The surface covered by this nanobody belonged to a PqqD family protein from Bacillaceae. It was made up of strands, neighbouring loops and one side of a helix, with hydrophobic side chains set among charged, mostly acidic ones. Nothing was measured at the bench: all structures and effects on binding were computed.

The target sequence was: MKKKIYILKKDIFFDKNPEGIFILSPKGETLILDDEVAMVIWKEFNENSHLTNENLVGKLLIDFNLDVTFKERVENDVTRFFAELLNHGLIEEREYELHESIH

The starting nanobody was: EVQLVESGGGLVQAGGSLRLFCAASGFTVSTYRMAWLRQAPGKRREWVATILRSGGTLYADSVKDRFTISRDNAKNTVSLQMNSLKPEDTAIYFCARMDGYIVNQKGENFTYWGQGTQVTVSS

This is the structural model for those sequences.
Amino acid sequence: MKKKIYILKKDIFFDKNPEGIFILSPKGETLILDDEVAMVIWKEFNENSHLTNENLVGKLLIDFNLDVTFKERVENDVTRFFAELLNHGLIEEREYELHESIH
Amino acid sequence: EVQLVESGGGLVQAGGSLRLFCAASGFTVSTYRMAWLRQAPGKRREWVATILRSGGTLYADSVKDRFTISRDNAKNTVSLQMNSLKPEDTAIYFCARMDGYIVNQKGENFTYWGQGTQVTVSS
């Protein structure tokens, strides 16, 4: 079973302030995250070697006290945000093969 | 349906002031980043100011300390107070909603614009 993992690019400079997280992209652009969920996801990228969509969605449901009926909506939001992060060169996508158990 | 309607433009002498208004319908302005853009004749559209979801504000260097973006959540409007106006500020001004999760100051992530309101500053 193939799974996608996402990894923060090395040497991304950023600063957190009351208006949000200000990021200097590898392309030389100043980017701003001011969305609460986006800032939580950015923190997760900085605290973990990699993220998977499934583990992040599970954490977000818990962190925001959302029941399972929100799962598909949260999955869509994560996918859209990852696409923006990829487009700005902030993260990488890689594939790896899972054996029959994740744990 | 998402709609943005700008108003408050007009003719003003250099050094004068104007206040622009943006009435939003179909969404709540406080849940999005909102921006003002402008386009002078023969020039590409230029970012002017942004109000973040937090209420924090950002300004282009050319308008910093002269313009103030604000919002009124009760009226679902965004405003741009323009002071010390210069002939270089002459343009059509657009209110815009920024969709997506990442703010880029080049104005590349705007999905909805109004029709614009003309501001003309005479010398």

Residues were numbered sequentially along each chain, without an antibody numbering scheme. Each candidate carried mutations in the nanobody's binding loops (CDRs) and was compared with the reference, the best design up to that point. The starting design served as the first reference, although its position on the target was uncertain.

The first candidate, Gly100Met with Glu108Ala, was predicted to bind worse. It added bulk at a flexible CDR3 glycine and removed a negative charge farther along the loop. Neither it nor the reference could be placed reliably, so no contact explained the loss.

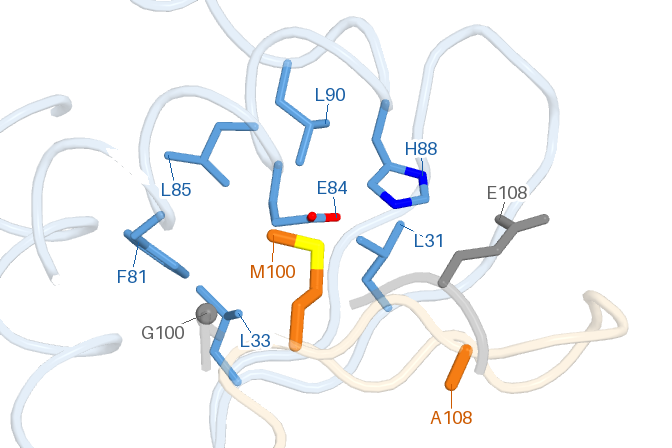
Gly100Met and Glu108Ala near target Phe81, Glu84 and His88, with the old binder laid onto the new pose, old side chains gray, new ones orange and target residues blue. Each close-up shows one of several predicted models, with close polar atoms joined by dashes; the text counts only contacts that most of the models share.

Leu52His with Leu58Val ranked lower than the reference. One CDR2 leucine became more polar and the other shorter. The loss of hydrophobic surface may have mattered, but the pose was too uncertain to tell.

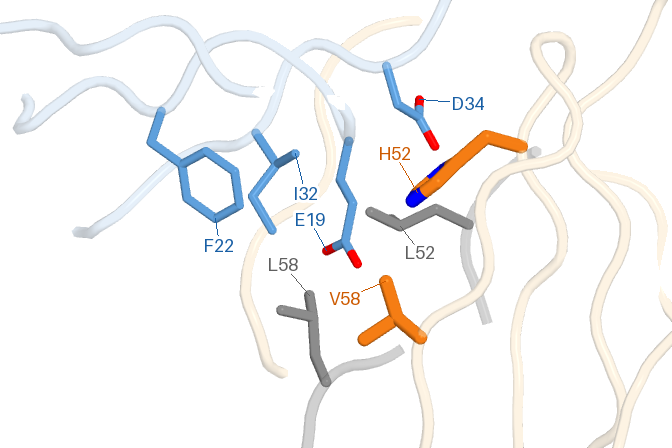
Leu52His and Leu58Val beside target Glu19, Phe22, Ile32 and Asp34.

Pairing Leu58Ile with Tyr101Leu was predicted to impair binding. A branch point moved closer to the CDR2 backbone, while CDR3 lost an aromatic ring and its hydroxyl. No dependable contacts distinguished the two effects.

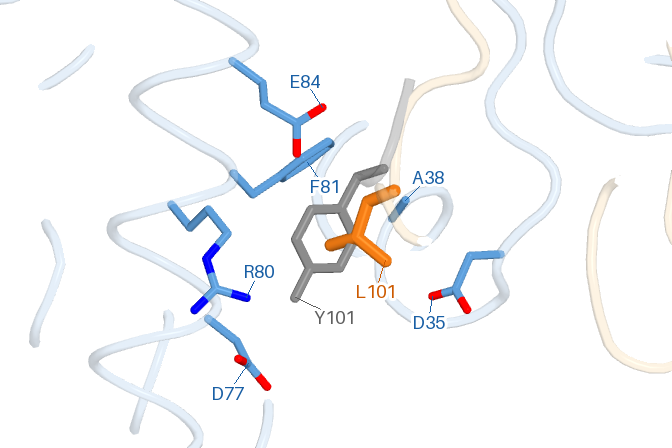
Tyr101Leu with target Asp77, Arg80, Phe81 and Glu84.

Gly100Tyr and Lys106Arg together also ranked lower. The first put a large ring into CDR3, and the second kept a positive charge but spread it over a broader group. The binding mode remained unresolved.

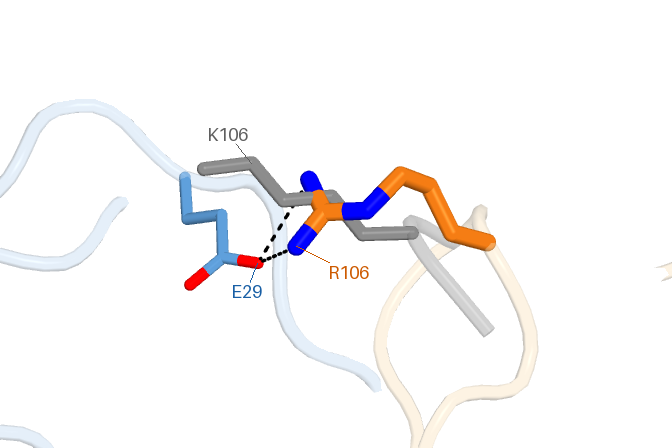
Lys106Arg beside target Glu29.

With Ile102Met and Asn109Gly, the nanobody was predicted to bind worse. An unbranched side chain and a new glycine could both have made CDR3 more mobile, though no trustworthy structure supported that inference.

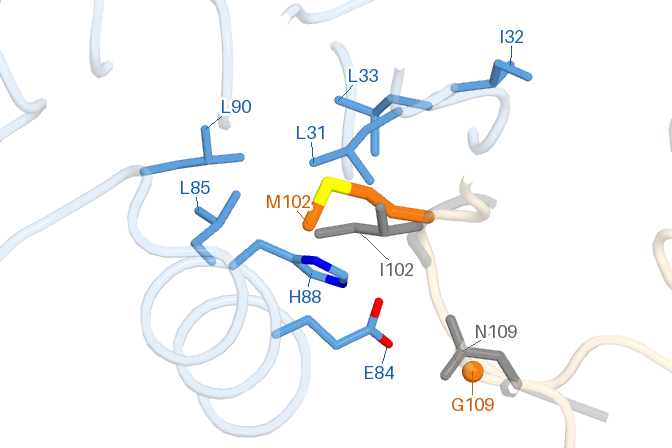
Ile102Met and Asn109Gly with target Leu31, Leu33, Leu85 and His88.

Asn104Leu with Lys106Pro ranked lower. CDR3 gave up an amide and a positive charge, and proline restricted its backbone. How this affected the interface could not be established.

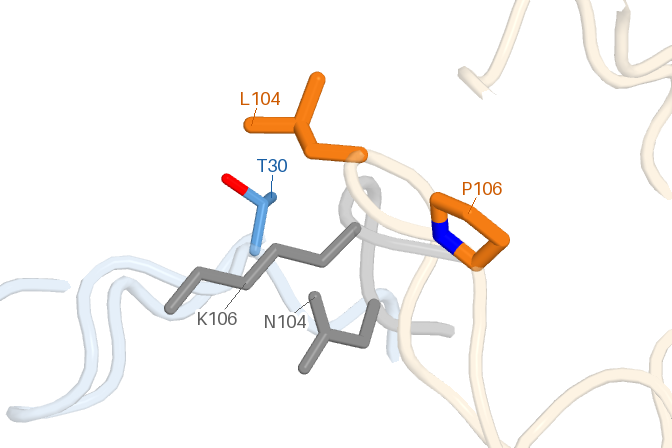
Asn104Leu and Lys106Pro near target Thr30, with the old binder laid onto the new pose.

Gly100Glu with Tyr101Lys was predicted to impair binding. Adjacent opposite charges replaced a glycine and an aromatic residue in CDR3. Charges are costly to bury, but without a settled pose their burial was conjecture.

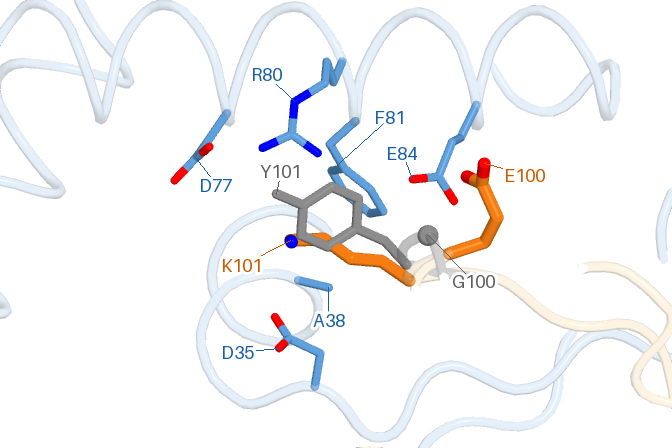
Gly100Glu and Tyr101Lys with target Asp77, Arg80, Phe81 and Glu84.

Ser54Thr in CDR2 and Val103Ile in CDR3 left the ranking essentially unchanged. Each added a single carbon while preserving the side chain's character. The placement stayed uncertain, and neither mutation was carried forward from this candidate.

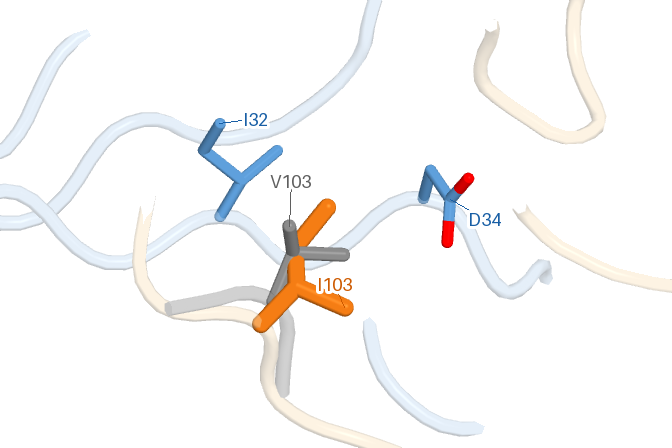
Val103Ile beside target Ile32 and Asp34.

Combining Gly100Arg with Val103Ile gave a candidate that ranked lower. Isoleucine had just been tolerated in another pairing, which cast some suspicion on the long, charged arginine, but there were no reliable contacts to check.

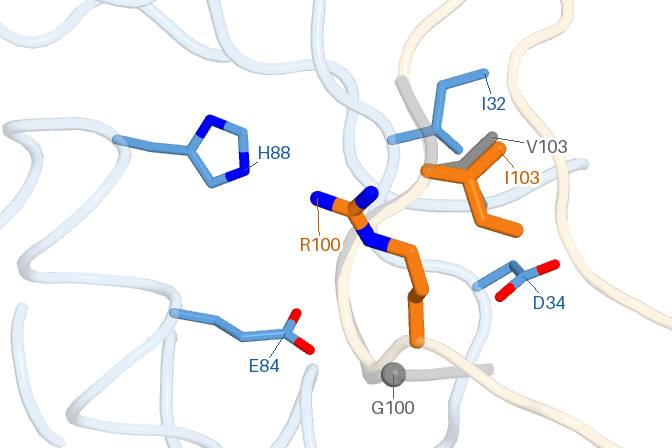
Gly100Arg and Val103Ile with target Ile32, Asp34, Glu84 and His88.

Leu52Arg with Gly100Arg ranked about level with the reference. Extra positive charge in CDR2 and CDR3 might have been expected to suit an acidic surface, yet no well-defined complex emerged.

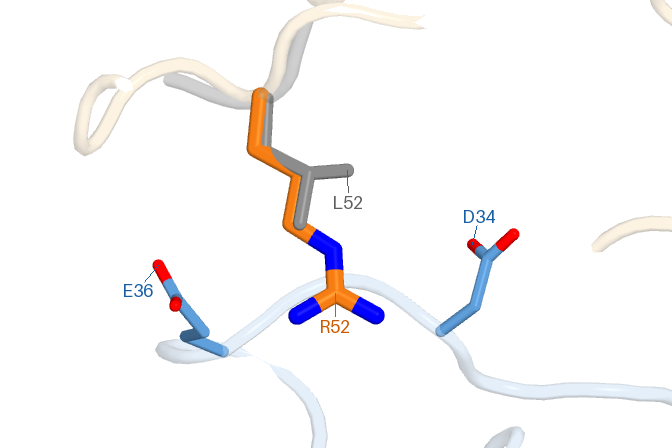
Leu52Arg near target Asp34 and Glu36, with the old binder laid onto the new pose.

Leu58Met with Tyr101Phe made little difference to predicted binding. Binder position 58 stayed hydrophobic and position 101 stayed aromatic. The pose was still doubtful, and the starting design remained the reference.

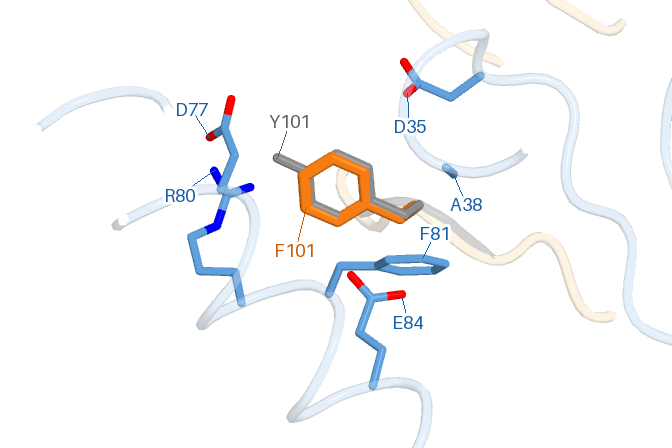
Tyr101Phe with target Asp77, Arg80, Phe81 and Glu84.

Arg33Val with Ser54Thr was predicted to bind far better and became the reference. The nanobody now took up a well-defined position. Its Thr54, in CDR2, donated or accepted a hydrogen bond at the backbone of target Glu19 and rested against target Glu19 and Asp34, roles suited to a side chain with both a hydroxyl and a methyl group. Binder Val33, in CDR1, only grazed Asp34.

Because Ser54Thr had brought no gain alongside Val103Ile, removing the bulky arginine may have been what allowed the loops to settle. Neither mutation was examined alone, however, so the credit belonged to the pair.

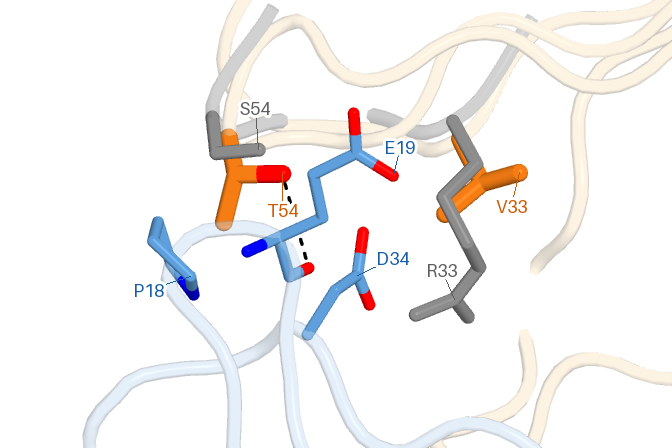
Arg33Val and Ser54Thr with target Pro18, Glu19 and Asp34.

Gly100Tyr with Ile102Val ranked far lower than this new reference. Binder Gly100 had scarcely reached target Glu84, whereas Ile102 had nestled among target Leu31, Leu33, Phe81, Glu84, Leu85 and His88, its backbone hydrogen-bonded to Glu84. The candidate no longer had a reliable pose. Valine may have underfilled this largely hydrophobic pocket, or tyrosine may have crowded the helix beside it.

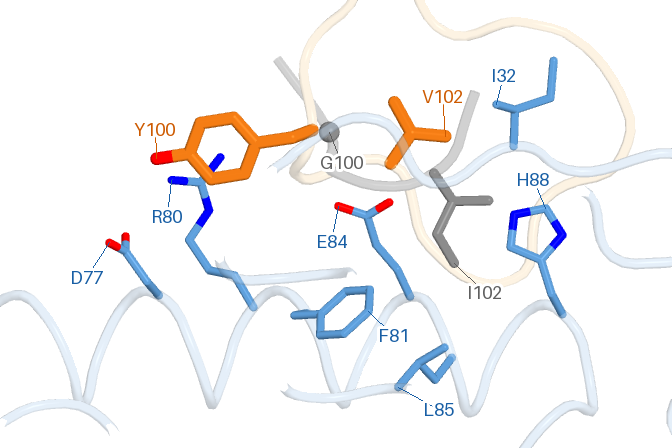
Gly100Tyr and Ile102Val laid onto the earlier pose, near target Phe81, Glu84, Leu85 and His88.

Val103Asp with Asn109Tyr was predicted to impair binding severely. In the reference, binder Val103 lay against Ile32 on a target strand, and their backbones shared a hydrogen bond. Binder Asn109 merely brushed target Glu84. The defined pose was lost, plausibly because a carboxylate made a poor neighbour for isoleucine, although the new tyrosine could also have contributed.

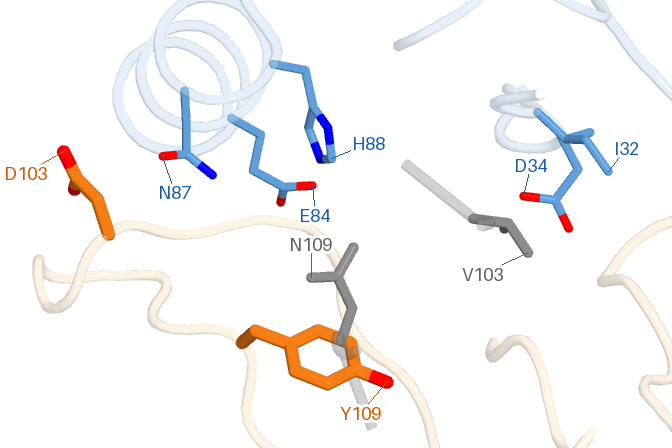
Val103Asp and Asn109Tyr laid onto the earlier pose, near target Ile32, Asp34, Glu84 and His88.

The candidate bearing Gly100Arg and Val103Phe was predicted to bind far worse, and it too could not be placed with confidence. Phenylalanine preserved hydrophobic character next to target Ile32, but its size may have disrupted the backbone pairing. Arginine added bulk of its own where glycine had hardly met target Glu84.

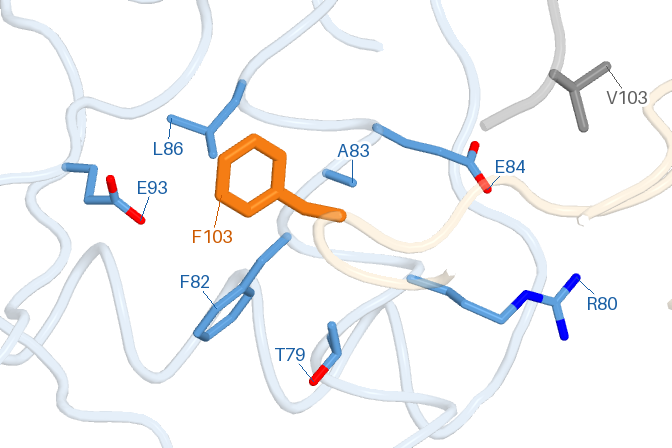
Val103Phe laid onto the earlier pose, with target Arg80, Phe82, Ala83 and Glu84.

Gly100Asn with Gly107Glu was predicted to improve binding, and both mutations entered the reference. Binder Asn100 packed against target Glu84, turning a marginal contact into a fuller one with a modest, neutral side chain. Binder Glu107 found no lasting partner, but its neighbour Glu108 no longer sat close to the like charge of target Glu29. Better packing, reduced repulsion or both could have accounted for the gain.

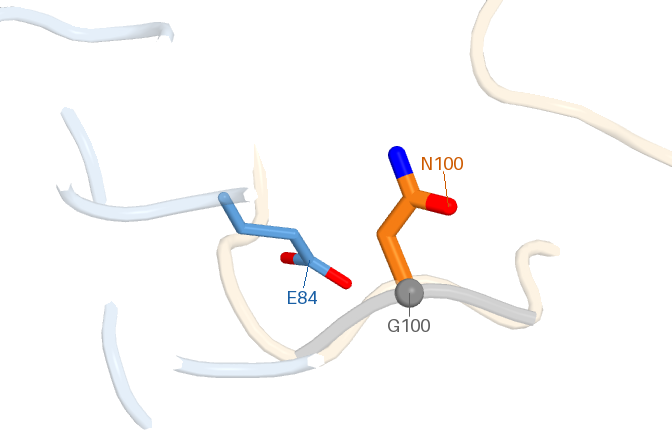
Gly100Asn beside target Glu84.

Leu52Val with Leu58Ile ranked far lower. Binder Leu52 had spanned target Ile32 and Asp34, while the shorter valine reached only Asp34. At binder position 58, isoleucine still met Ile32 as leucine had. Poorer coverage of that hydrophobic strand residue was a plausible cause, though branching closer to the backbone at either site might also have disturbed CDR2.

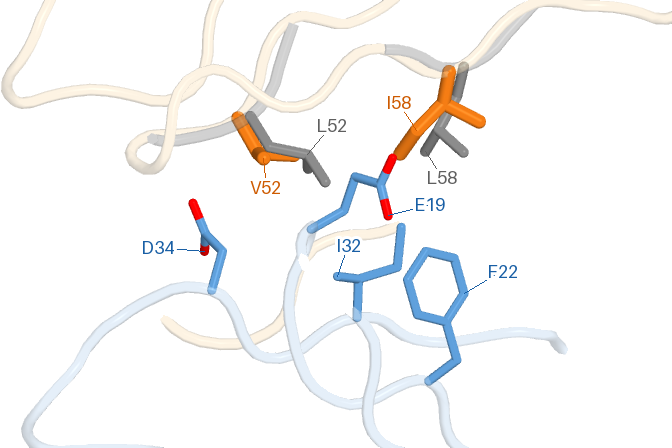
Leu52Val and Leu58Ile with target Glu19, Phe22, Ile32 and Asp34.

Tyr101Phe with Asn104Thr ranked higher and became the reference. Binder Tyr101 had hydrogen-bonded to target Asp77 and Arg80. Phenylalanine gave up those bonds but packed against Asp77, while keeping the contacts with target Arg80, Phe81 and Glu84 and the backbone hydrogen bond to Glu84. The ring therefore appeared to matter more than the hydroxyl.

Binder Thr104 retained asparagine's light contacts with target Leu31 and His88 and lost the one with Thr30. Nearby, binder Lys106 gained packing against target Glu29. A small adjustment of the loop may have helped, but the gain could not be assigned to either mutation alone.

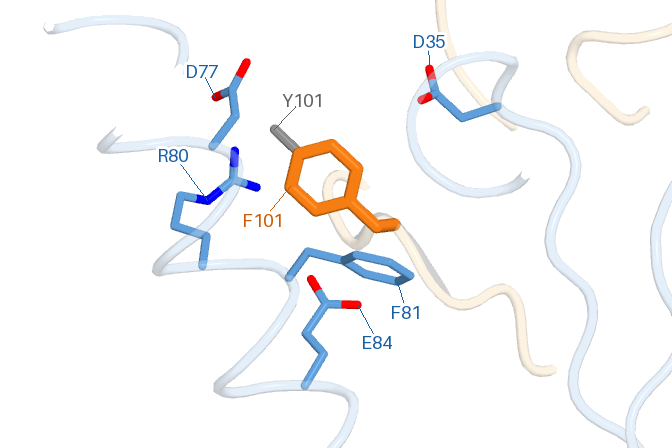
Tyr101Phe with target Asp35, Asp77, Arg80, Phe81 and Glu84.

The best design overall carried Arg33Val, Ser54Thr, Gly100Asn, Tyr101Phe, Asn104Thr and Gly107Glu. It was predicted to bind far better than the start, with a confidently modelled interface.

Its sequence was: EVQLVESGGGLVQAGGSLRLFCAASGFTVSTYVMAWLRQAPGKRREWVATILRTGGTLYADSVKDRFTISRDNAKNTVSLQMNSLKPEDTAIYFCARMDNFIVTQKEENFTYWGQGTQVTVSS

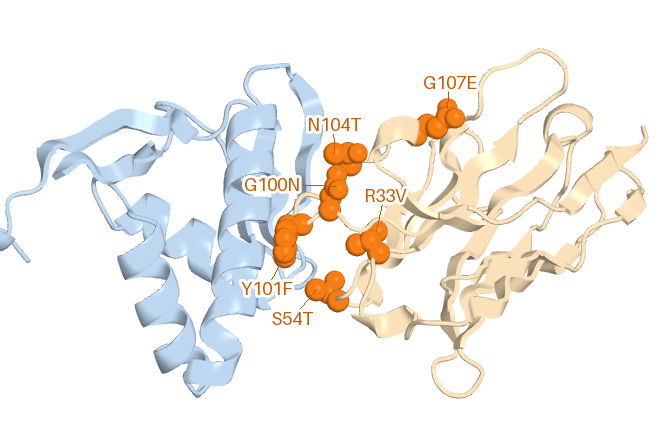
The whole final complex, with the target pale blue, the binder pale orange and side chains that differ from the start as orange spheres.

The predictions favored a binder whose CDR3 bridged the target's helix and strand. This meant an aromatic ring at position 101 against the helix, isoleucine at 102 in the hydrophobic pocket, and a compact valine at 103 pairing backbones with target Ile32. Around that core, binder Asn100 lay against target Glu84, the backbone of binder Asp99 hydrogen-bonded to target Arg80, and binder Lys106 formed a salt bridge with target Glu29. In CDR2, the favored arrangement had leucines at 52 and 58 covering target Ile32, Arg53 salt-bridged to target Asp34, and Thr54 bonded to the backbone of target Glu19, accompanied by a small valine at CDR1 position 33.

The changes to avoid, each seen only in paired mutations, were a shorter or unbranched side chain at binder position 102, an acid or a large ring at 103, loss of the ring at 101, and trimming of the CDR2 leucines. Acidic as the surface was, the predictions favored close fit and backbone hydrogen bonds over added positive charge.